The binder covered a patch of strands, loops and a short stretch of helix on the TP901-1 family phage major tail protein, where hydrophobic side chains lay among charged groups and exposed backbone. It was a 74-residue minibinder that met this surface with its third and fourth helices and the loop between them. All structures and shifts in binding described here were computed, and none was measured.

Target sequence: MAILTANGVALPAPVSIKTDDEIIWSSNTGRVANGDMEGDVVKEKKTLTIEWGILQNTEMEKIENNVIAGYFPLIFDGGGGAGFTIESYRGTLSEEHIGTLDDDIYWYKKATVKIVQK

Starting binder sequence: SLAALFREIAERLARLVRRVLPEREARAALREIESGTIGALLRVHSRARNRNGNPGNEEIIRIHDLLVEYVDRQ

Predicted starting complex, target first:
């Protein structure tokens, strides 16, 4: 079972996923004189920071081809009832190279990307 | 030493694949580890990581860190 699916394609398993859940409140939201929070929630917005470790070229291609410039659906499925689907866009995809080793496979040592809910 | 680092990675991978891969796949992975090449260690680690699926697995991350150390020193 793939923990991340982008654009309908299972991505390689990451070594780290960080999810930031921002609550965006209305402009009249704030703490009032009695210390209570008052206001309305406008929206919630997710940002995922994803790190992959060592990847071979075929795995990196899955990321590059499906974590695209523009919008794409991202599915997180952690199992045990943890999961969500968001319409998303990405920031910079950073790729750190190793190169070809003794098996004629091109290897990467790290890839990172932020994926932001639309 | 670099040889000691290689052996530590191989030993950790051997334990990991027995835990996370089905028996037939684990036996094949163990044979790959015994080939004694860094490419084999990378392939086996990638296979185990993708089979496990859980981010934050401490042993997968530890092996990743050791592999990066090995390739950087090579």
């Amino acid at each position: 079972m793939a923990i991340l699916t982008a654009n309908g394609v299972a991505l390689p398993a990451p070594v780290s996923i960080k999810t930031d859940d921002e609550i965006i409140w209305s402009s009249n939201t704030g703490r009032v004189a009695n210390g209570d929070m008052e206001g309305d929630v406008v929206k919630e917005k997710k940002t995922l920071t994803i790190e992959w470790g060592i990847l071979q070229n075929t795995e990196m291609e899955k990321i590059e081809n499906n974590v695209i410039a523009g919008y794409f659906p991202l599915i997180f499925d952690g199992g045990g009832g943890a999961g969500f689907t968001i319409e998303s866009y990405r920031g910079t995809l950073s790729e750190e190279h190793i190169g070809t080793l003794d098996d004629d496979i091109y290897w990467y040592k790290k890839a990172t990307v932020k994926i932001v809910q639309k | 030493s670099l040889a000691a680092l290689f052996r530590e990675i191989a030993e950790r991978l051997a334990r990991l694949v027995r835990r996370v891969l089905p028996e037939r796949e684990a036996r094949a992975a163990l044979r790959e580890i015994e080939s004694g090449t860094i490419g084999a260690l990378l392939r086996v680690h990638s296979r185990a990581r993708n089979r496990n699926g859980n981010p934050g697995n401490e042993e997968i991350i530890r092996i990743h860190d050791l592999l990066v150390e090995y390739v950087d020193r090579q």

Each mutant was compared with its parent, the best design up to that point. The first carried asparagine in place of His64, a fourth-helix residue that had rested against target Gly53. Predicted affinity increased greatly, and the mutant became the parent. Asn64 formed a hydrogen bond to the backbone of target Ile54, although binder Arg49 and Asn50 lost theirs to the backbone of target Ala13. The compact amide probably suited this exposed main chain better than the imidazole ring had.

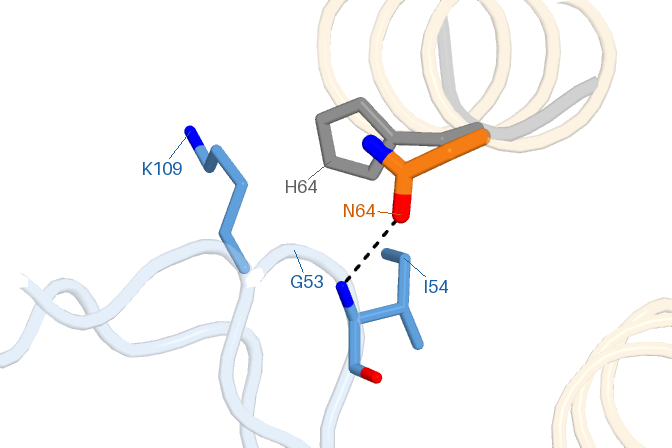
Asparagine (orange) in place of binder His64 (gray), with target Gly53, Ile54 and Lys109 (blue). In every panel, a dashed line is a polar contact in that particular model; the description keeps to bonds found in a majority of the models.

In the third helix, tyrosine was put in place of His45, which had made no lasting contact with the target. This mutant was predicted to bind more tightly, and the change was kept. Tyr45 lay against target Ile54, and binder Asn50 regained its bond to target Ala13. A larger, less polar ring presumably covered the hydrophobic isoleucine more effectively.

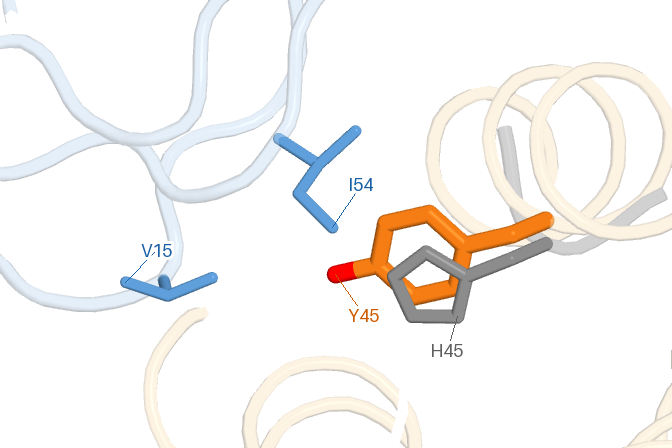
Tyrosine in place of binder His45, with target Val15 and Ile54.

The next mutant had leucine in place of Ile61, a fourth-helix residue that only grazed target Val15. Predicted binding was essentially unchanged, and the parent was retained. Leu61 made fuller contact with the valine, but rearranging an aliphatic side chain of the same size apparently offered little.

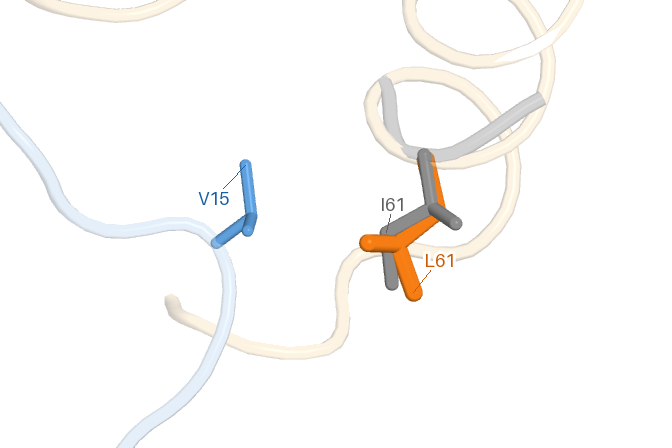
Leucine in place of binder Ile61, with target Val15.

Two third-helix changes came together: tyrosine in place of Leu42 and threonine in place of Ser46. The leucine had touched target Ile54, Leu101 and Trp107, while the serine had touched target Trp107 and hydrogen-bonded to target Gln56 and Glu59. The pair was predicted to be advantageous and was carried forward. Tyr42 kept the leucine's contacts and also reached target Ile98; Thr46 stayed against the tryptophan without either hydrogen bond. Elsewhere, the backbone of binder Ile38 bonded to target Asp102, and binder Asn64 settled against target Ile54. Broader hydrophobic coverage may have outweighed the lost bonds, but neither change could be credited alone.

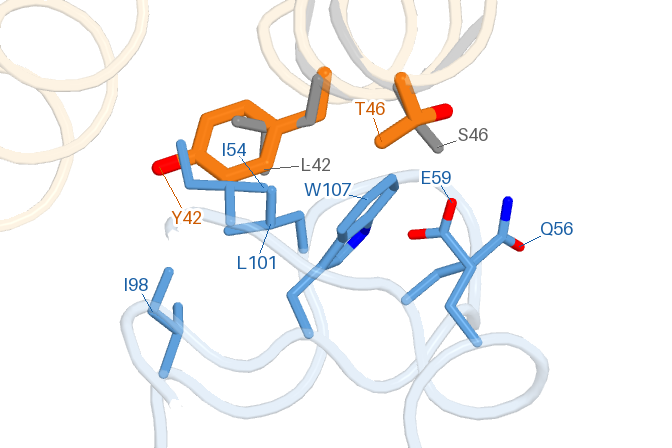
Tyrosine and threonine in place of binder Leu42 and Ser46, with target Ile54, Gln56, Glu59, Ile98, Leu101 and Trp107.

Methionine was then tried in place of Tyr42, whose ring spanned target Ile54, Ile98, Leu101 and Trp107. The change was predicted to be tolerated, without gain, and the parent kept tyrosine. Met42 touched all of these except Ile98, and binder Thr46 gained a hydrogen bond to target Gln56 amid other small adjustments. A long nonpolar side chain thus seemed able to stand in for the ring.

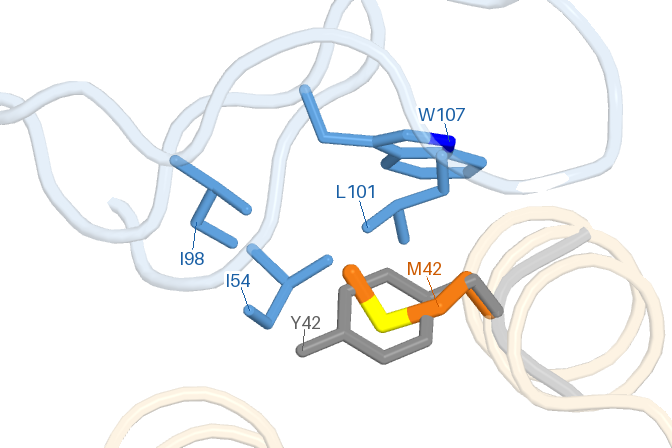
Methionine in place of binder Tyr42, with target Ile54, Ile98, Leu101 and Trp107.

Another mutant combined serine in place of Tyr42, on that same hydrophobic cluster, with glutamate in place of Asn64, which had touched target Ile54 and bonded to its backbone. Predicted binding was weaker, and neither change was kept. Ser42 reached only target Trp107, and binder Tyr45 lost contact with target Ile54. Glu64 retained a backbone hydrogen bond and lay against target Gly53 and Ile54. Uncovering the cluster was a plausible cause, although the new negative charge could also have contributed.

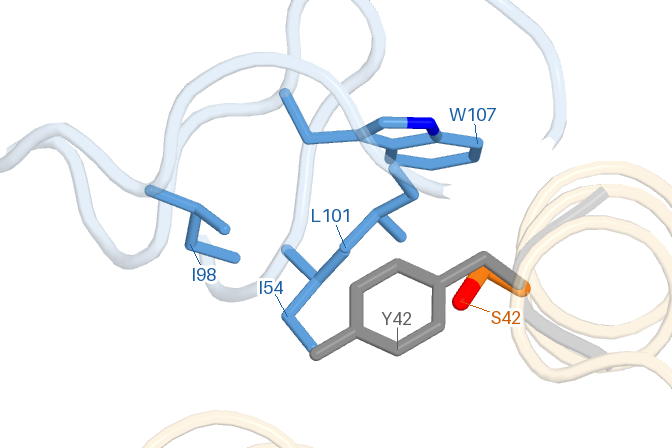
Serine in place of binder Tyr42, with target Ile54, Ile98, Leu101 and Trp107.

Tyrosine was introduced in place of Arg43, a third-helix residue that formed a salt bridge with target Asp103 and lay along target Ile105 and Trp107. Predicted affinity decreased sharply, so arginine stayed. Tyr43 merely brushed target Gln56 and Trp107. The rigid, neutral ring apparently replaced neither the arginine's charge nor the packing of its long, flexible stem.

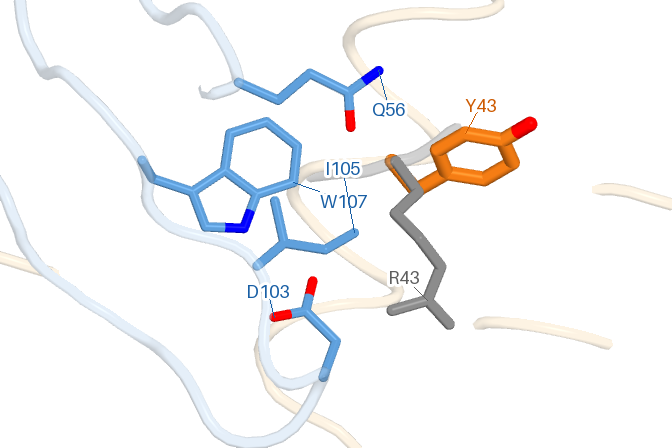
Tyrosine in place of binder Arg43, with target Gln56, Asp103, Ile105 and Trp107.

Farther along that helix, leucine was put in place of Arg49, which had touched target Ala13, bonded to the backbone of target Ile54 and formed a salt bridge with target Glu59. The mutant was predicted to bind far more weakly and was set aside. Leu49 kept only the alanine contact, and the binder shifted on the target. The backbones of binder Ile38 and Gly39 lost their bonds to target Asp102, while binder Tyr42 traded target Ile98 for Leu55 and Gln56. The arginine's polar interactions had probably helped fix the orientation of the whole helix.

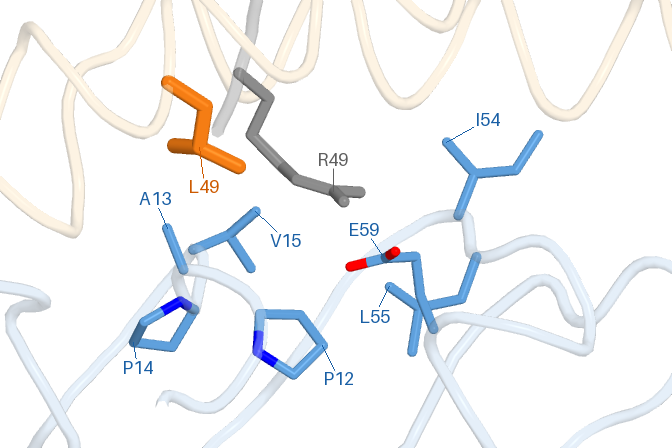
Leucine in place of binder Arg49, with target Pro12 to Val15, Ile54, Leu55 and Glu59.

In the fourth helix, isoleucine was tested in place of Val68, which sat against target Ile54 and Lys109. Predicted affinity stayed about level, and valine was retained. Ile68 had the same partners, while binder Val71 lost contact with target Ile98. The extra carbon seemed to fit without adding anything useful.

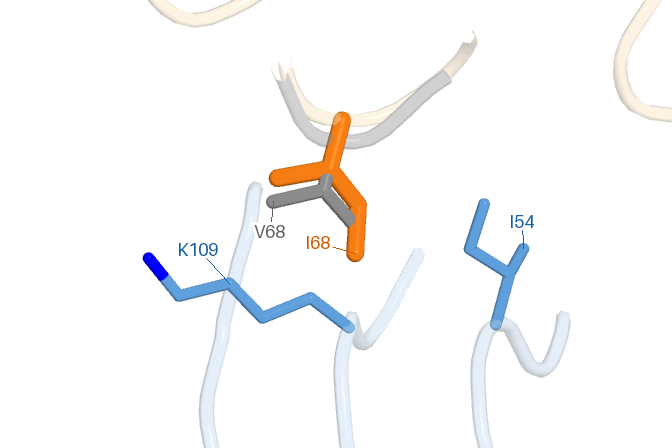
Isoleucine in place of binder Val68, with target Ile54 and Lys109.

The following mutant carried lysine in place of Thr46, which had rested on target Trp107. This change was predicted to be harmful and was dropped. Lys46 left the tryptophan, hydrogen-bonded to target Gln56 and touched target Glu59. Binder Asn50 lost its bonds to target Ala13 and Glu59, and binder Arg43 came away from target Ile105. The long, charged side chain likely disturbed its neighbors more than its own contacts could repay.

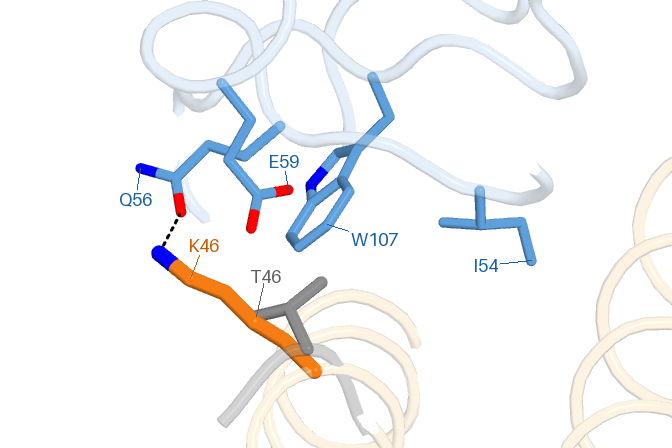
Lysine in place of binder Thr46, with target Ile54, Gln56, Glu59 and Trp107.

Lysine was also tried in place of Gly39, early in the third helix, whose backbone bonded to target Asp102. Predicted binding was comparable to that of the parent, which was retained. Lys39 bonded to the backbone of that aspartate and touched target Asp103, while binder Ile38 lost its bond to target Asp102. Gains and losses along this acidic loop may have cancelled.

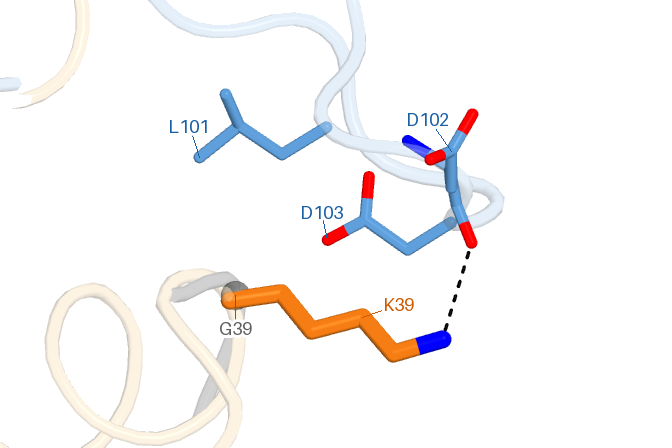
Lysine in place of binder Gly39, with target Leu101, Asp102 and Asp103.

A double mutant had lysine in place of Arg24, a second-helix residue with no persistent target contact, and phenylalanine in place of Tyr45, which lay on target Ile54. The pair was predicted to be harmless but no improvement, and was not adopted. Lys24 likewise found no stable partner, and Phe45 only skimmed the isoleucine. The result suggested that the tyrosine hydroxyl was dispensable.

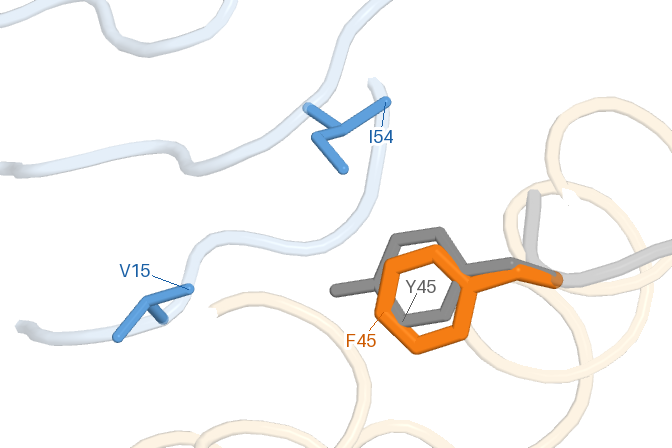
Phenylalanine in place of binder Tyr45, with target Val15 and Ile54.

Lysine in place of the noncontacting Arg24 was next paired with valine in place of Thr46, the neighbor of target Trp107. Predicted affinity hardly moved, leaving the parent as it was. Lys24 again made no lasting contact, and Val46 touched target Ile54 as well as the tryptophan. Because valine resembles threonine in shape, compact size probably mattered more here than a hydroxyl group.

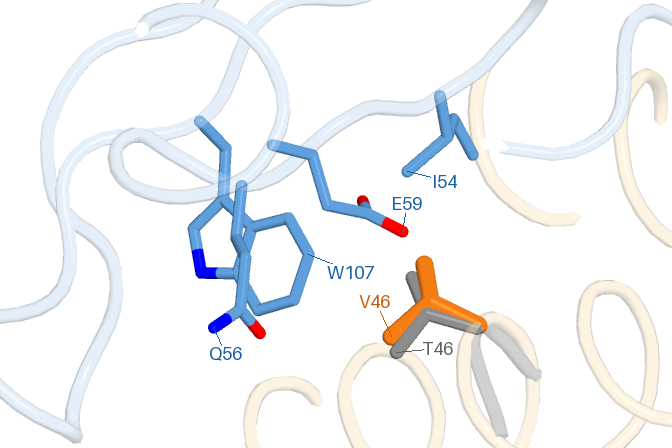
Valine in place of binder Thr46, with target Ile54, Gln56, Glu59 and Trp107.

Near the end of the fourth helix, methionine was put in place of Val71, which touched target Ile98. The mutant was predicted to bind about as tightly as the parent and was not kept. Met71 met target Leu101 instead, and binder Arg49 gained a bond to the backbone of target Ala13. One hydrophobic contact had seemingly been exchanged for another of similar worth.

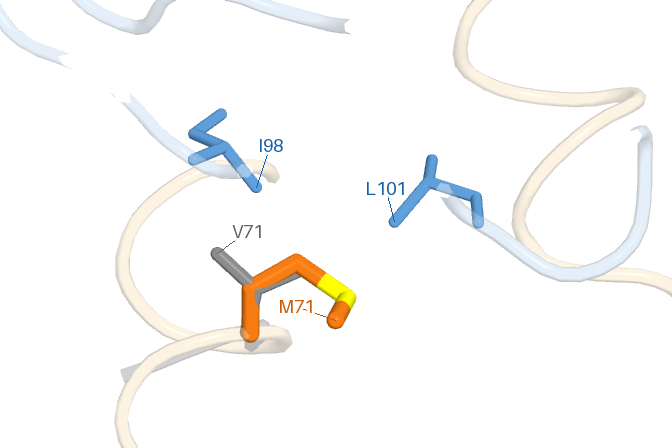
Methionine in place of binder Val71, with target Ile98 and Leu101.

In the loop between the two helices, asparagine was introduced in place of Pro55, which nestled against target Ile3, Ser16 and Ile17. Predicted affinity decreased, and proline stayed. Asn55 touched target Ile3 and Pro14, and the main-chain hydrogen bond between binder Gly56 and target Val15 disappeared. Contacts around target Asp102 also rearranged. Proline's rigid ring had probably both supplied packing and held the loop in position against the target strand.

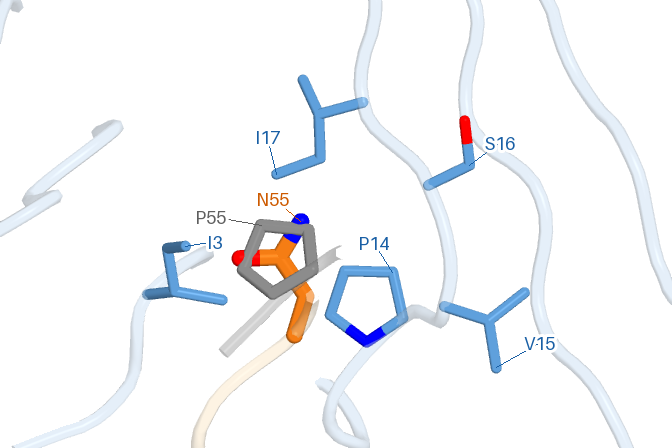
Asparagine in place of binder Pro55, with target Ile3 and Pro14 to Ile17.

Tyrosine was tested in place of Ile61, which had made only glancing contact with target Val15. The change was predicted to be damaging and was not carried forward. Tyr61 rested against the valine, as the tolerated leucine had, so the contacts did not explain the loss. The ring may have been too bulky for the site.

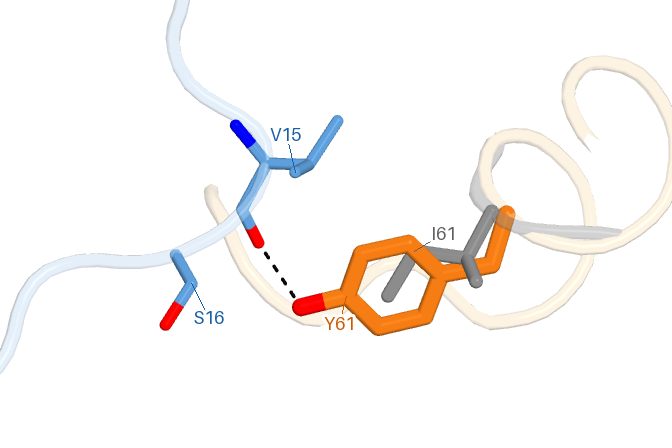
Tyrosine in place of binder Ile61, with target Val15 and Ser16.

The best design overall carried tyrosine in place of both Leu42 and His45, threonine in place of Ser46 and asparagine in place of His64. Its predicted binding was far stronger than that of the starting design, and its interface was modelled with confidence.

Final binder sequence: SLAALFREIAERLARLVRRVLPEREARAALREIESGTIGALYRVYTRARNRNGNPGNEEIIRINDLLVEYVDRQ

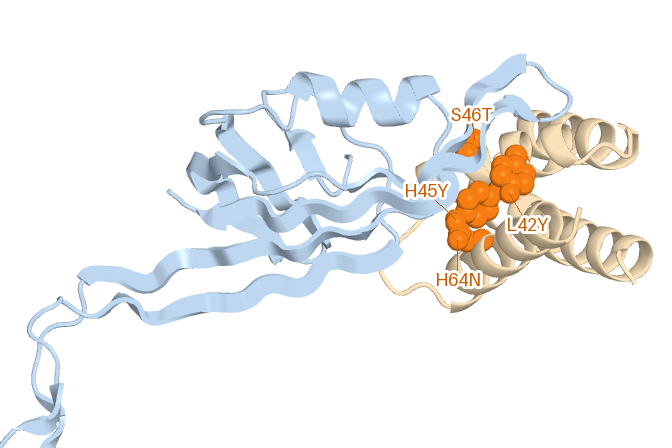
The whole final complex, with the target in pale blue, the binder in pale orange and the side chains that differ from the start as orange spheres.

Taken together, the predictions favored a binder that covered target Ile54, Ile98, Leu101 and Trp107 and secured that patch with polar anchors. On the binder, this meant a large residue such as tyrosine or methionine at position 42, tyrosine or phenylalanine at 45, and compact threonine or valine at 46, supported by nonpolar side chains at 67, 68 and 71. The anchors were binder Arg43 and Arg49, paired with target Asp103 and Glu59, and binder Asn64, bonded to the backbone of target Ile54. Binder Pro55 and Gly56 fitted the loop to the strand around target Val15. Binder Asn50 and Asp72 also made polar contacts, the latter with target Lys109, but were never varied.

The predictions weighed most heavily against exchanging either anchoring arginine for the uncharged residue tried, and against histidine at binder position 64. They also disfavored lysine at 46, asparagine at 55, tyrosine rather than an aliphatic residue at 61, and serine at 42 combined with glutamate at 64.